# Designing a nanobody against a Rad52/Rad22 family protein

The target is a Rad52/Rad22 family DNA repair protein from Chroococcales.

Target sequence: MKLAEILNNLAQPVPKQKISKKGIFKDKKKIDEIDYIAWYNLCDLLDERCGIDGWSWSIKDVNQISNRLTLTGVLTIYGDDKSLTREATGTEDVDCSQYGDPSSNSEAMALRRCCAKFGLGRDLWR

Starting nanobody, numbered sequentially: QVQLVESGGGLVQAGDSLRVSCAGSGFFSINRRTGWFRQAPGKEREFVASINFLGSTDYADSVRGRFTISRDNAESMMYLQMNSLKPEDTAVYYCAASNMLLSLSRGAEDYQYWGQGTQVTVSS

Here is the predicted structure of the unmutated complex.
Amino acid sequence: MKLAEILNNLAQPVPKQKISKKGIFKDKKKIDEIDYIAWYNLCDLLDERCGIDGWSWSIKDVNQISNRLTLTGVLTIYGDDKSLTREATGTEDVDCSQYGDPSSNSEAMALRRCCAKFGLGRDLWR
Amino acid sequence: QVQLVESGGGLVQAGDSLRVSCAGSGFFSINRRTGWFRQAPGKEREFVASINFLGSTDYADSVRGRFTISRDNAESMMYLQMNSLKPEDTAVYYCAASNMLLSLSRGAEDYQYWGQGTQVTVSS
Repeated sequence: MKLAEILNNLAQPVPKQKISKKGIFKDKKKIDEIDYIAWYNLCDLLDERCGIDGWSWSIKDVNQISNRLTLTGVLTIYGDDKSLTREATGTEDVDCSQYGDPSSNSEAMALRRCCAKFGLGRDLWR
Repeated sequence: QVQLVESGGGLVQAGDSLRVSCAGSGFFSINRRTGWFRQAPGKEREFVASINFLGSTDYADSVRGRFTISRDNAESMMYLQMNSLKPEDTAVYYCAASNMLLSLSRGAEDYQYWGQGTQVTVSS
């Protein structure tokens, strides 16, 4: 599959079943709700739309300054003719361990942002 | 294509040591989040150990202090050194890999690539 065809596949709408919801709370009351794509569903979509060998994921520039973890995610899409790489940062408070893993949260953010740069799930970012 | 192949299983006596190995092939690099799970007959698959992209490790309580996970990135190999083996350690051991690099999650659902397994049998 040529890169242009893969990029068109990536930009197609995300199935409703792959979209998760997260409540936004203030004073123990739900005040809003957002849609997002969980990282494992993004990986499944990349496998389906690129092929299992059609993409790669790495990280670089992992830094911790004070209480903040930051990293750069690197997503590459491989076509039969050429490849395309896009990068995005992810960041999280190190102290979020009670409510999540800061490394997983930072990596998932970077992955979502990289995927959006390829059109995958972009509609959810409005 | 990503493939994971376990080796080094066998029959040993209680108290013995055994080292199982996992090799990656294709585009696979063992330099991601990888781990070991095991499944005894009639039981659900359970977490054993994991190592992330940065080398941070996690162990199930039942194996902590007896088992050591490690890897050799140059050879694309991951290992599980199992010391002081008990009959309760008898299981098929699976290596697994995740598309994510840093998390140490114990959940099997967070791993997308699995080997076929290697049998470890510990007789009393």

All structures and binding effects here are computer predictions, not measurements.

## 1. What does Ser98→Thr + Ser103→Arg do to the nanobody?

Prediction: The pair is expected to hurt. In CDR3, Ser98 grazes target Trp39 and Ser103 hydrogen-bonds to target Ser104. The mutant cannot be placed reliably, perhaps because arginine needs too much room. The starting sequence remains the parent, the best design so far.

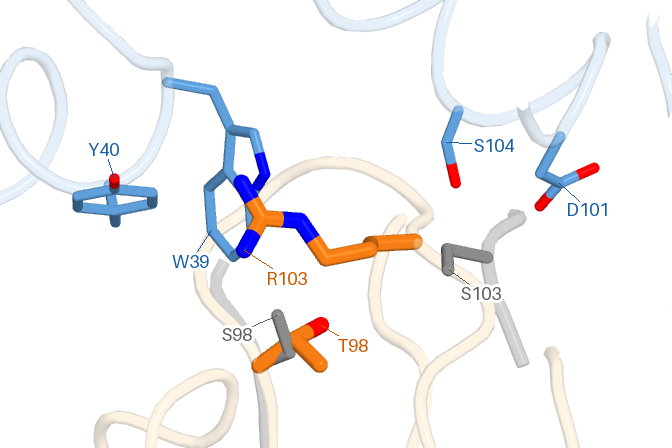
Ser98→Thr + Ser103→Arg overlaid on the parent's pose near target Trp39 and Ser104, with old side chains gray, new ones orange and target residues blue. In every panel, a dashed line is a polar contact in that particular model; the discussion ignores those that don't recur across predictions.

## 2. How does Asn99→Arg + Asp110→Glu fare?

Prediction: These CDR3 mutations are predicted to be advantageous, and both stay. Arg99 keeps asparagine's contacts with target Cys43 and Trp55, adding a salt bridge to target Asp47 and hydrogen bonds to the backbone of Ile52 and Trp55. Binder Tyr113 now hydrogen-bonds to Asp47 too. Glu110, like aspartate, rests against target Trp39. Arginine's reach and charge plausibly explain the gain, though it is not tested alone.

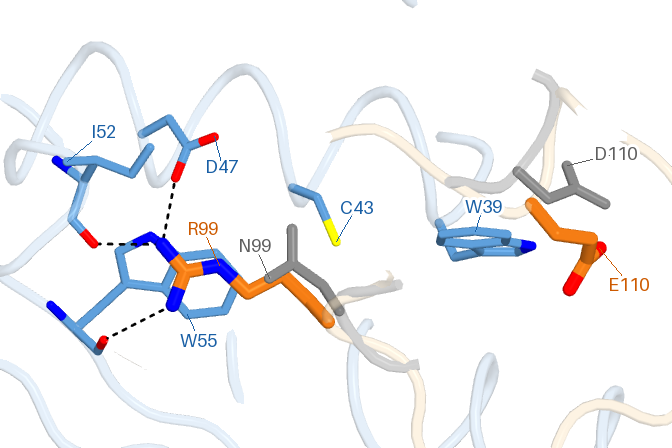
Asn99→Arg + Asp110→Glu with target Trp39, Cys43, Asp47, Ile52 and Trp55.

## 3. What about Phe53→Tyr + Ser105→Gly?

Prediction: This combination is expected to help and becomes the parent. The contacts do not show why. CDR2's Phe53 lies against target Ile59 and CDR3's Ser105 brushes target Asp101, yet neither replacement holds a stable contact. Binder Leu101 also leaves target Trp57.

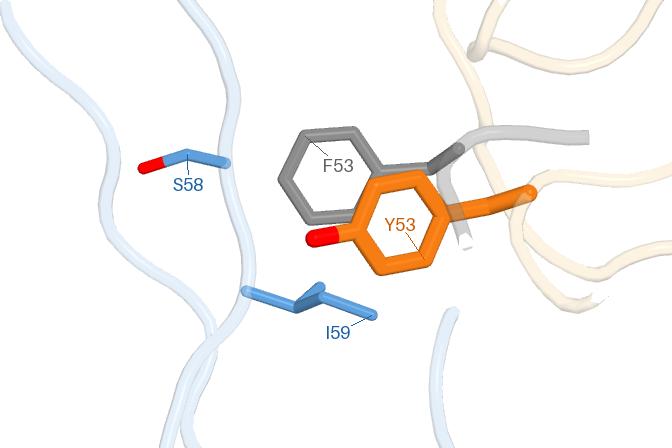
Phe53→Tyr near target Ser58 and Ile59.

## 4. What happens with Ser103→Gly?

Prediction: Removing this side chain is predicted to be advantageous, so glycine stays. The parent's serine only skims target Trp39 and Glu107, while glycine lightly touches target Asp101, Ser103 and Ser104. In CDR1, Arg33 gains contact with target Trp39. A smaller, more flexible residue may let CDR3 settle better.

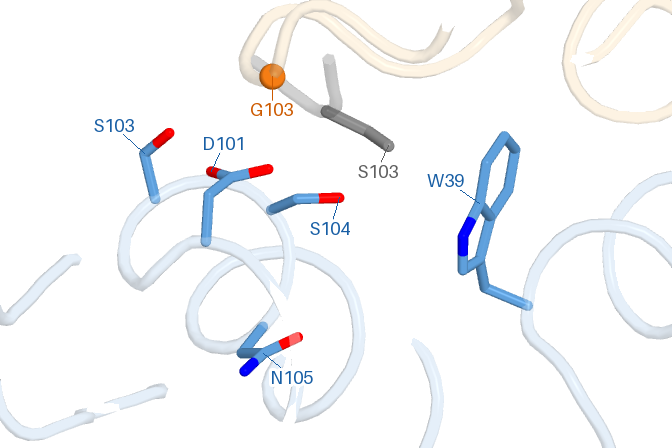
Ser103→Gly beside target Trp39, Asp101, Ser103 and Ser104.

## 5. What is the effect of Leu102→Glu?

Prediction: It is expected to hurt badly and is dropped. CDR3's Leu102 nestles against target Ile59, Ser103 and Glu107, and its backbone hydrogen-bonds to Glu107. Glutamate leaves the model without a dependable pose. A negative charge probably suits neither the greasy isoleucine nor its acidic neighbor.

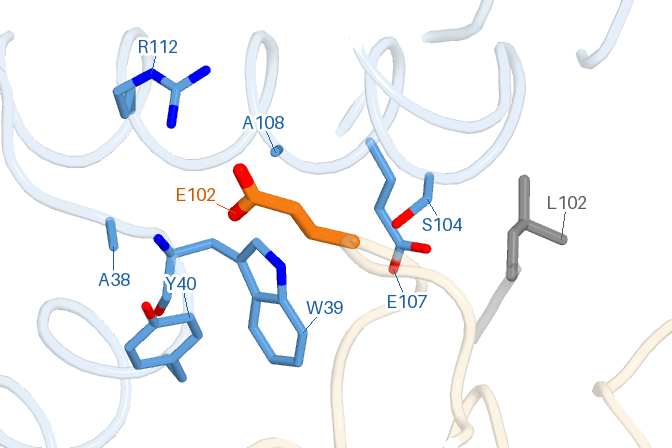
Leu102→Glu overlaid on the parent's pose, with target Trp39, Ser104, Glu107 and Arg112.

## 6. How does Ser98→Thr + Leu102→Asn compare?

Prediction: The pair is predicted to be very damaging, and the parent stands. Thr98 grazes target Trp39 just as serine does. Asn102 preserves the backbone bond to target Glu107 but loses leucine's packing, and binder Leu101 slips off target Ile59. Together with design 5, this suggests that position 102 needs a hydrophobic side chain, although Thr98 may share the blame.

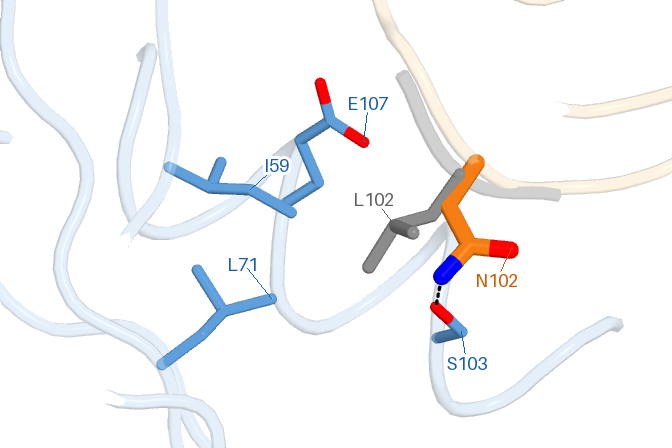
Leu102→Asn with target Ile59, Leu71, Ser103 and Glu107.

## 7. What does Tyr53→Arg change?

Prediction: Arginine is expected to hurt severely, so tyrosine stays. Tyr53 makes at most a glancing contact with target Ile59, yet the mutant has no convincing binding pose. The ring may support the neighboring loops, or a charge may be unwelcome near this hydrophobic patch.

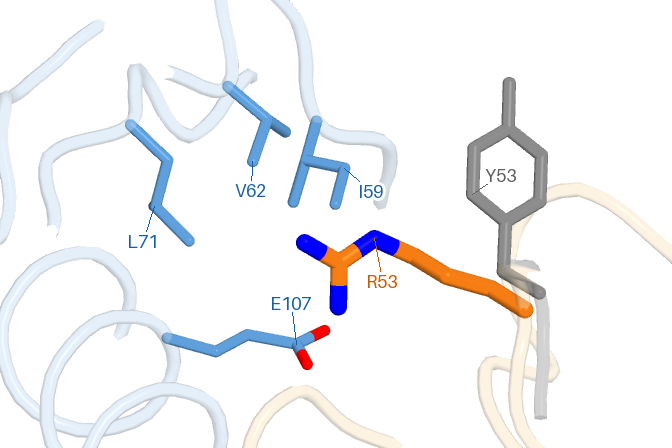
Tyr53→Arg overlaid on the parent's pose near target Ile59, Val62 and Leu71.

## 8. Where does Leu101→Phe + Gln112→Phe lead?

Prediction: Together these CDR3 mutations are predicted to be damaging, and are set aside. Phe101 extends leucine's packing from target Ile59 to Trp57, Ser58 and Glu107. Phe112, however, trades glutamine's contact with target Cys43 for a faint one with Asp47. Binder Gln1, Arg33 and Arg99 also lose links to target Asp53, Trp39 and Ile52, respectively, which may outweigh the extra packing.

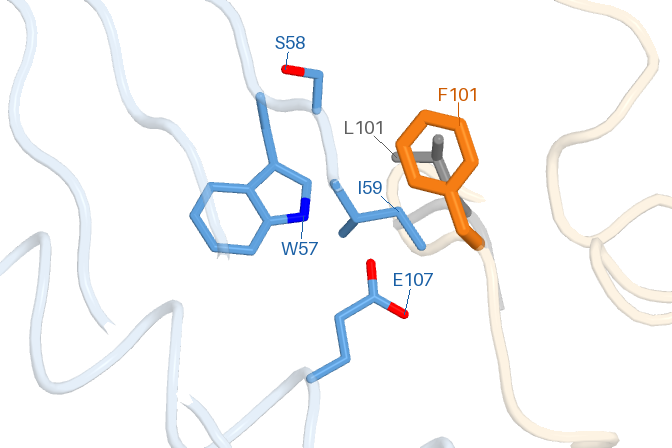
Leu101→Phe with target Trp57, Ser58, Ile59 and Glu107.

## 9. What comes of Arg33→Asn + Tyr113→Ile?

Prediction: This design is expected to hurt and is not kept. Asn33 gives up arginine's contact with target Trp39, and Ile113 lacks the hydroxyl that bonds to target Asp47. Binder Arg32 and Arg99 lose hydrogen bonds to the backbone of target Trp57 and Trp55. New packing by binder Phe27 and Met100 apparently cannot compensate.

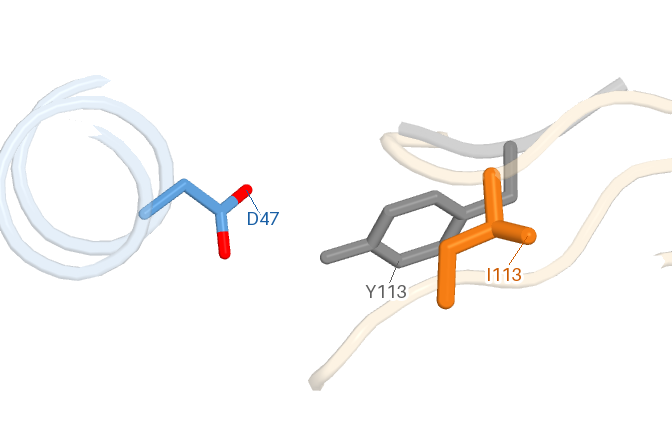
Tyr113→Ile near target Asp47.

## 10. How does Gly103→Leu perform?

Prediction: Leucine is predicted to be highly damaging, so glycine remains. It makes firmer contacts than glycine, pressing against target Trp39 and Ser104, and binder Met100 gains target Leu111. But binder Arg33 loses Trp39, and Gln1 loses its bond to target Asp53. Designs 1 and 4 fit the same reading: bulk here probably disturbs how the nanobody sits.

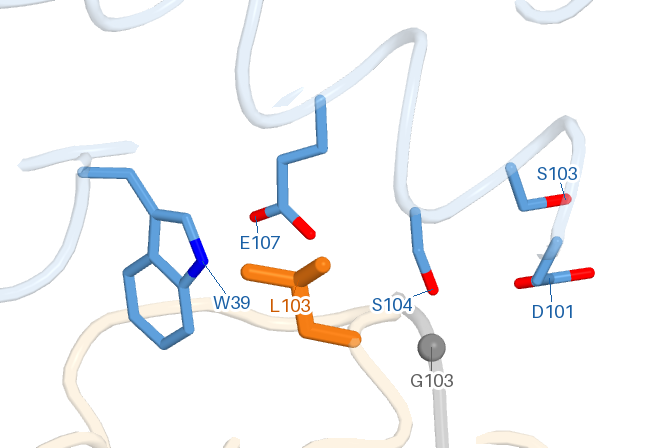
Gly103→Leu among target Trp39, Asp101, Ser103, Ser104 and Glu107.

## 11. What follows from Arg99→Leu?

Prediction: This swap is expected to hurt greatly and is discarded. No reliable pose emerges. Leucine could offer hydrophobic contact to target Cys43 and Trp55, but cannot replace arginine's salt bridge to Asp47 or its hydrogen bonds to the target backbone. That polar network looks like an anchor.

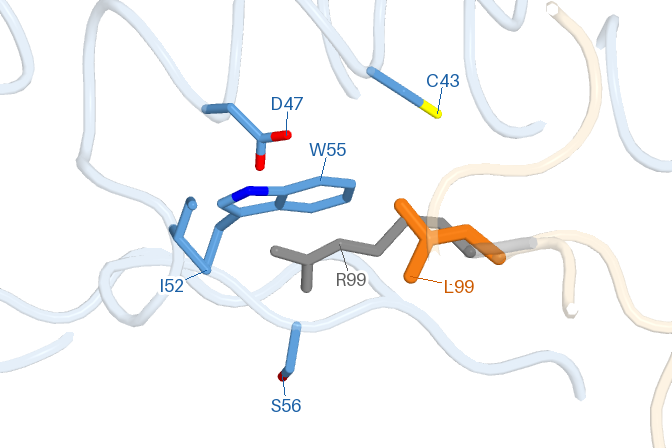
Arg99→Leu with target Cys43, Asp47, Ile52 and Trp55.

## 12. What does Leu101→Phe + Gly107→Lys do?

Prediction: The pair is predicted to be advantageous and becomes the parent. Phe101 retains leucine's contact with target Ile59 and backbone bond to Glu107, while also covering target Trp57 and Ser58. CDR3 position 107 has no lasting contact before or after, but binder Glu109 gains a hydrogen bond to target Tyr40. Either mutation could contribute, and the result casts suspicion on Phe112 in design 8.

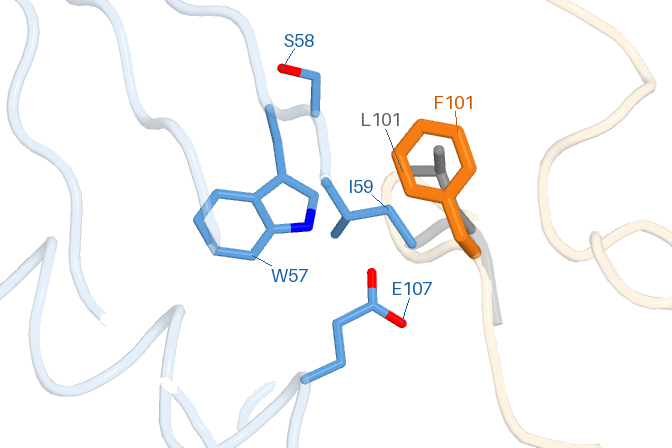
Leu101→Phe alongside target Trp57, Ser58, Ile59 and Glu107.

## 13. What is the effect of Ile30→Leu?

Prediction: It is predicted to be tolerated, with essentially no change, so the parent stays. Neither of these similar side chains engages the target consistently from this spot in CDR1.

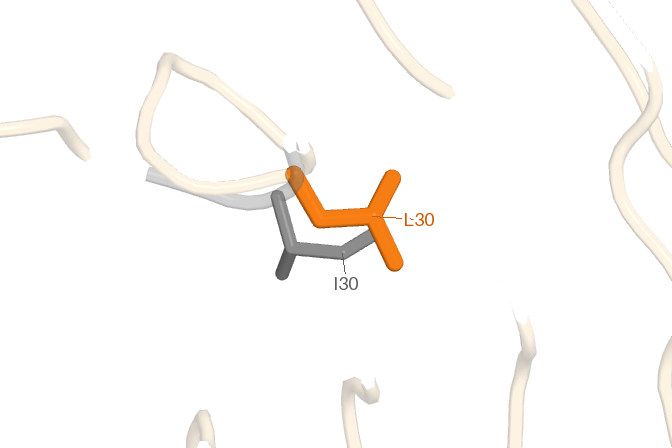
Ile30→Leu, with no target residue close enough to draw.

## 14. How does Arg33→Gly + Gln112→Phe fare?

Prediction: Expect this pair to hurt badly, leaving the parent in place. Phe112 keeps glutamine's contact with target Cys43, but Gly33 abandons target Trp39. Binder Arg32 and Arg99 lose their hydrogen bonds to the target backbone. Design 9 shows similar losses, hinting that Arg33 helps organize the interface, though it is never changed alone.

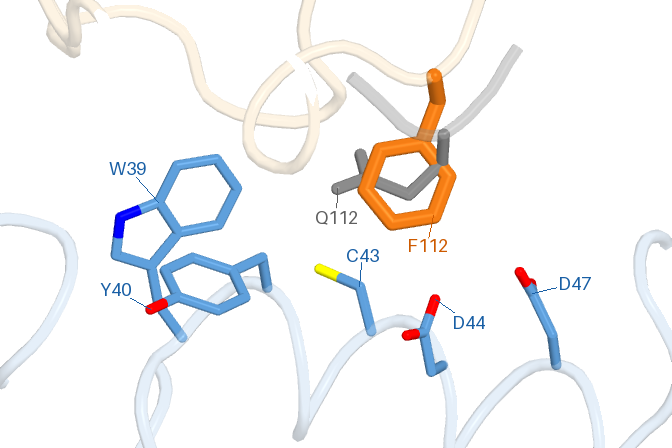
Gln112→Phe near target Trp39, Tyr40, Cys43 and Asp47.

## 15. What about Gly105→Ser + Gln112→His?

Prediction: These mutations are predicted to be strongly damaging, and neither is kept. Ser105, like glycine, has no stable target contact, while His112 loses glutamine's hold on target Cys43. The nanobody shifts: its Tyr53 meets target Val62, but its Arg99, Met100 and Glu109 lose links to target Trp55, Ala108 and Tyr40, respectively. Either mutation might cause the movement.

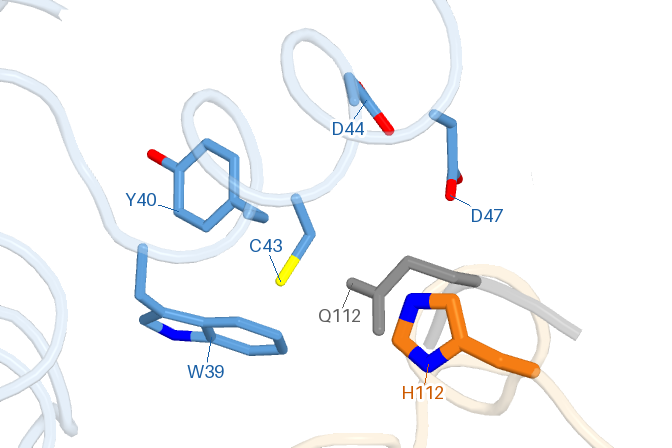
Gln112→His near target Trp39, Tyr40, Cys43 and Asp47.

## 16. What happens with Ser29→Ala + Ile30→Leu?

Prediction: Both together are predicted to be tolerated, about level with the parent, which is retained. Neither CDR1 position holds on to the target before or after, which likely explains the indifference.

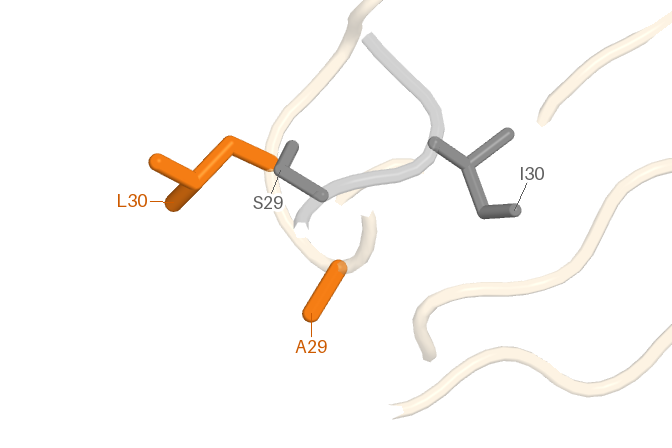
Ser29→Ala + Ile30→Leu, with no target residue near enough to show.

## 17. How does Tyr53→Leu + Gln112→Phe compare?

Prediction: The combination is expected to hurt severely and is dropped. In the parent, Tyr53 has no persistent target contact and Gln112 lies against target Cys43. The mutant cannot be positioned with confidence. Both positions feature in earlier setbacks, so the blame cannot be assigned.

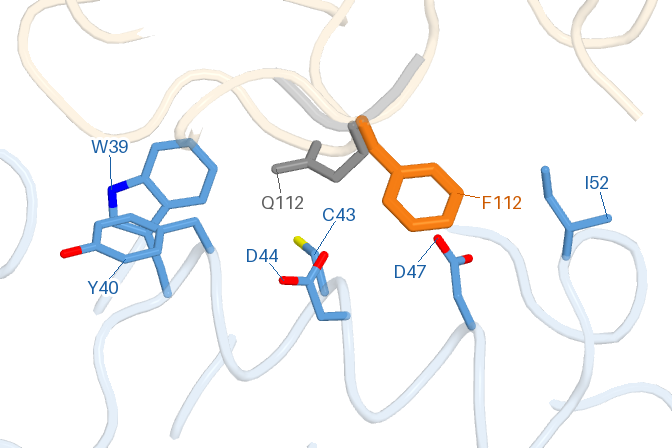
Gln112→Phe overlaid on the parent's pose near target Tyr40, Cys43, Asp47 and Ile52.

## The best design

Design 12 is the best overall, with a confidently modelled interface and far better predicted binding than the start. It carries Phe53→Tyr + Asn99→Arg + Leu101→Phe + Ser103→Gly + Ser105→Gly + Gly107→Lys + Asp110→Glu.

Final sequence: QVQLVESGGGLVQAGDSLRVSCAGSGFFSINRRTGWFRQAPGKEREFVASINYLGSTDYADSVRGRFTISRDNAESMMYLQMNSLKPEDTAVYYCAASRMFLGLGRKAEEYQYWGQGTQVTVSS

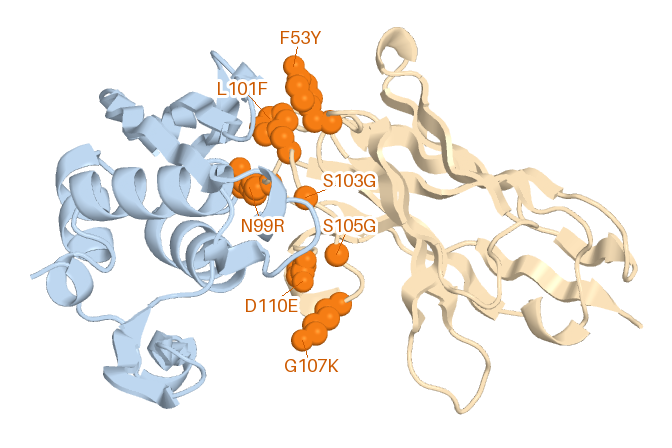
The final complex, with the target pale blue, the nanobody pale orange and side chains that differ from the start as orange spheres.

## What does this target want?

The predictions favor a CDR3 that pairs a polar anchor with hydrophobic packing. Binder Arg99 supplies the anchor, reaching target Asp47 and the backbone of Ile52 and Trp55, while binder Tyr113 also bonds to Asp47. Binder Met100, Phe101 and Leu102 cover the surface around target Trp39, Trp57, Ile59 and Leu111, with the backbone of the latter two binder residues bonding to target Glu107.

Around that core, the models favor glycine at binder position 103 and tyrosine at 53. They also support keeping binder Arg33 and Glu110 against target Trp39, Glu109 against Tyr40 and Gln112 against Cys43.

They argue against bulk at binder position 103, polar residues at 102, leucine at 99 and arginine at 53. Every design with a ring at 112 also falls behind, though always alongside another mutation. Extra contacts at one position are not expected to help if they cost the interactions that hold the rest of the nanobody in place.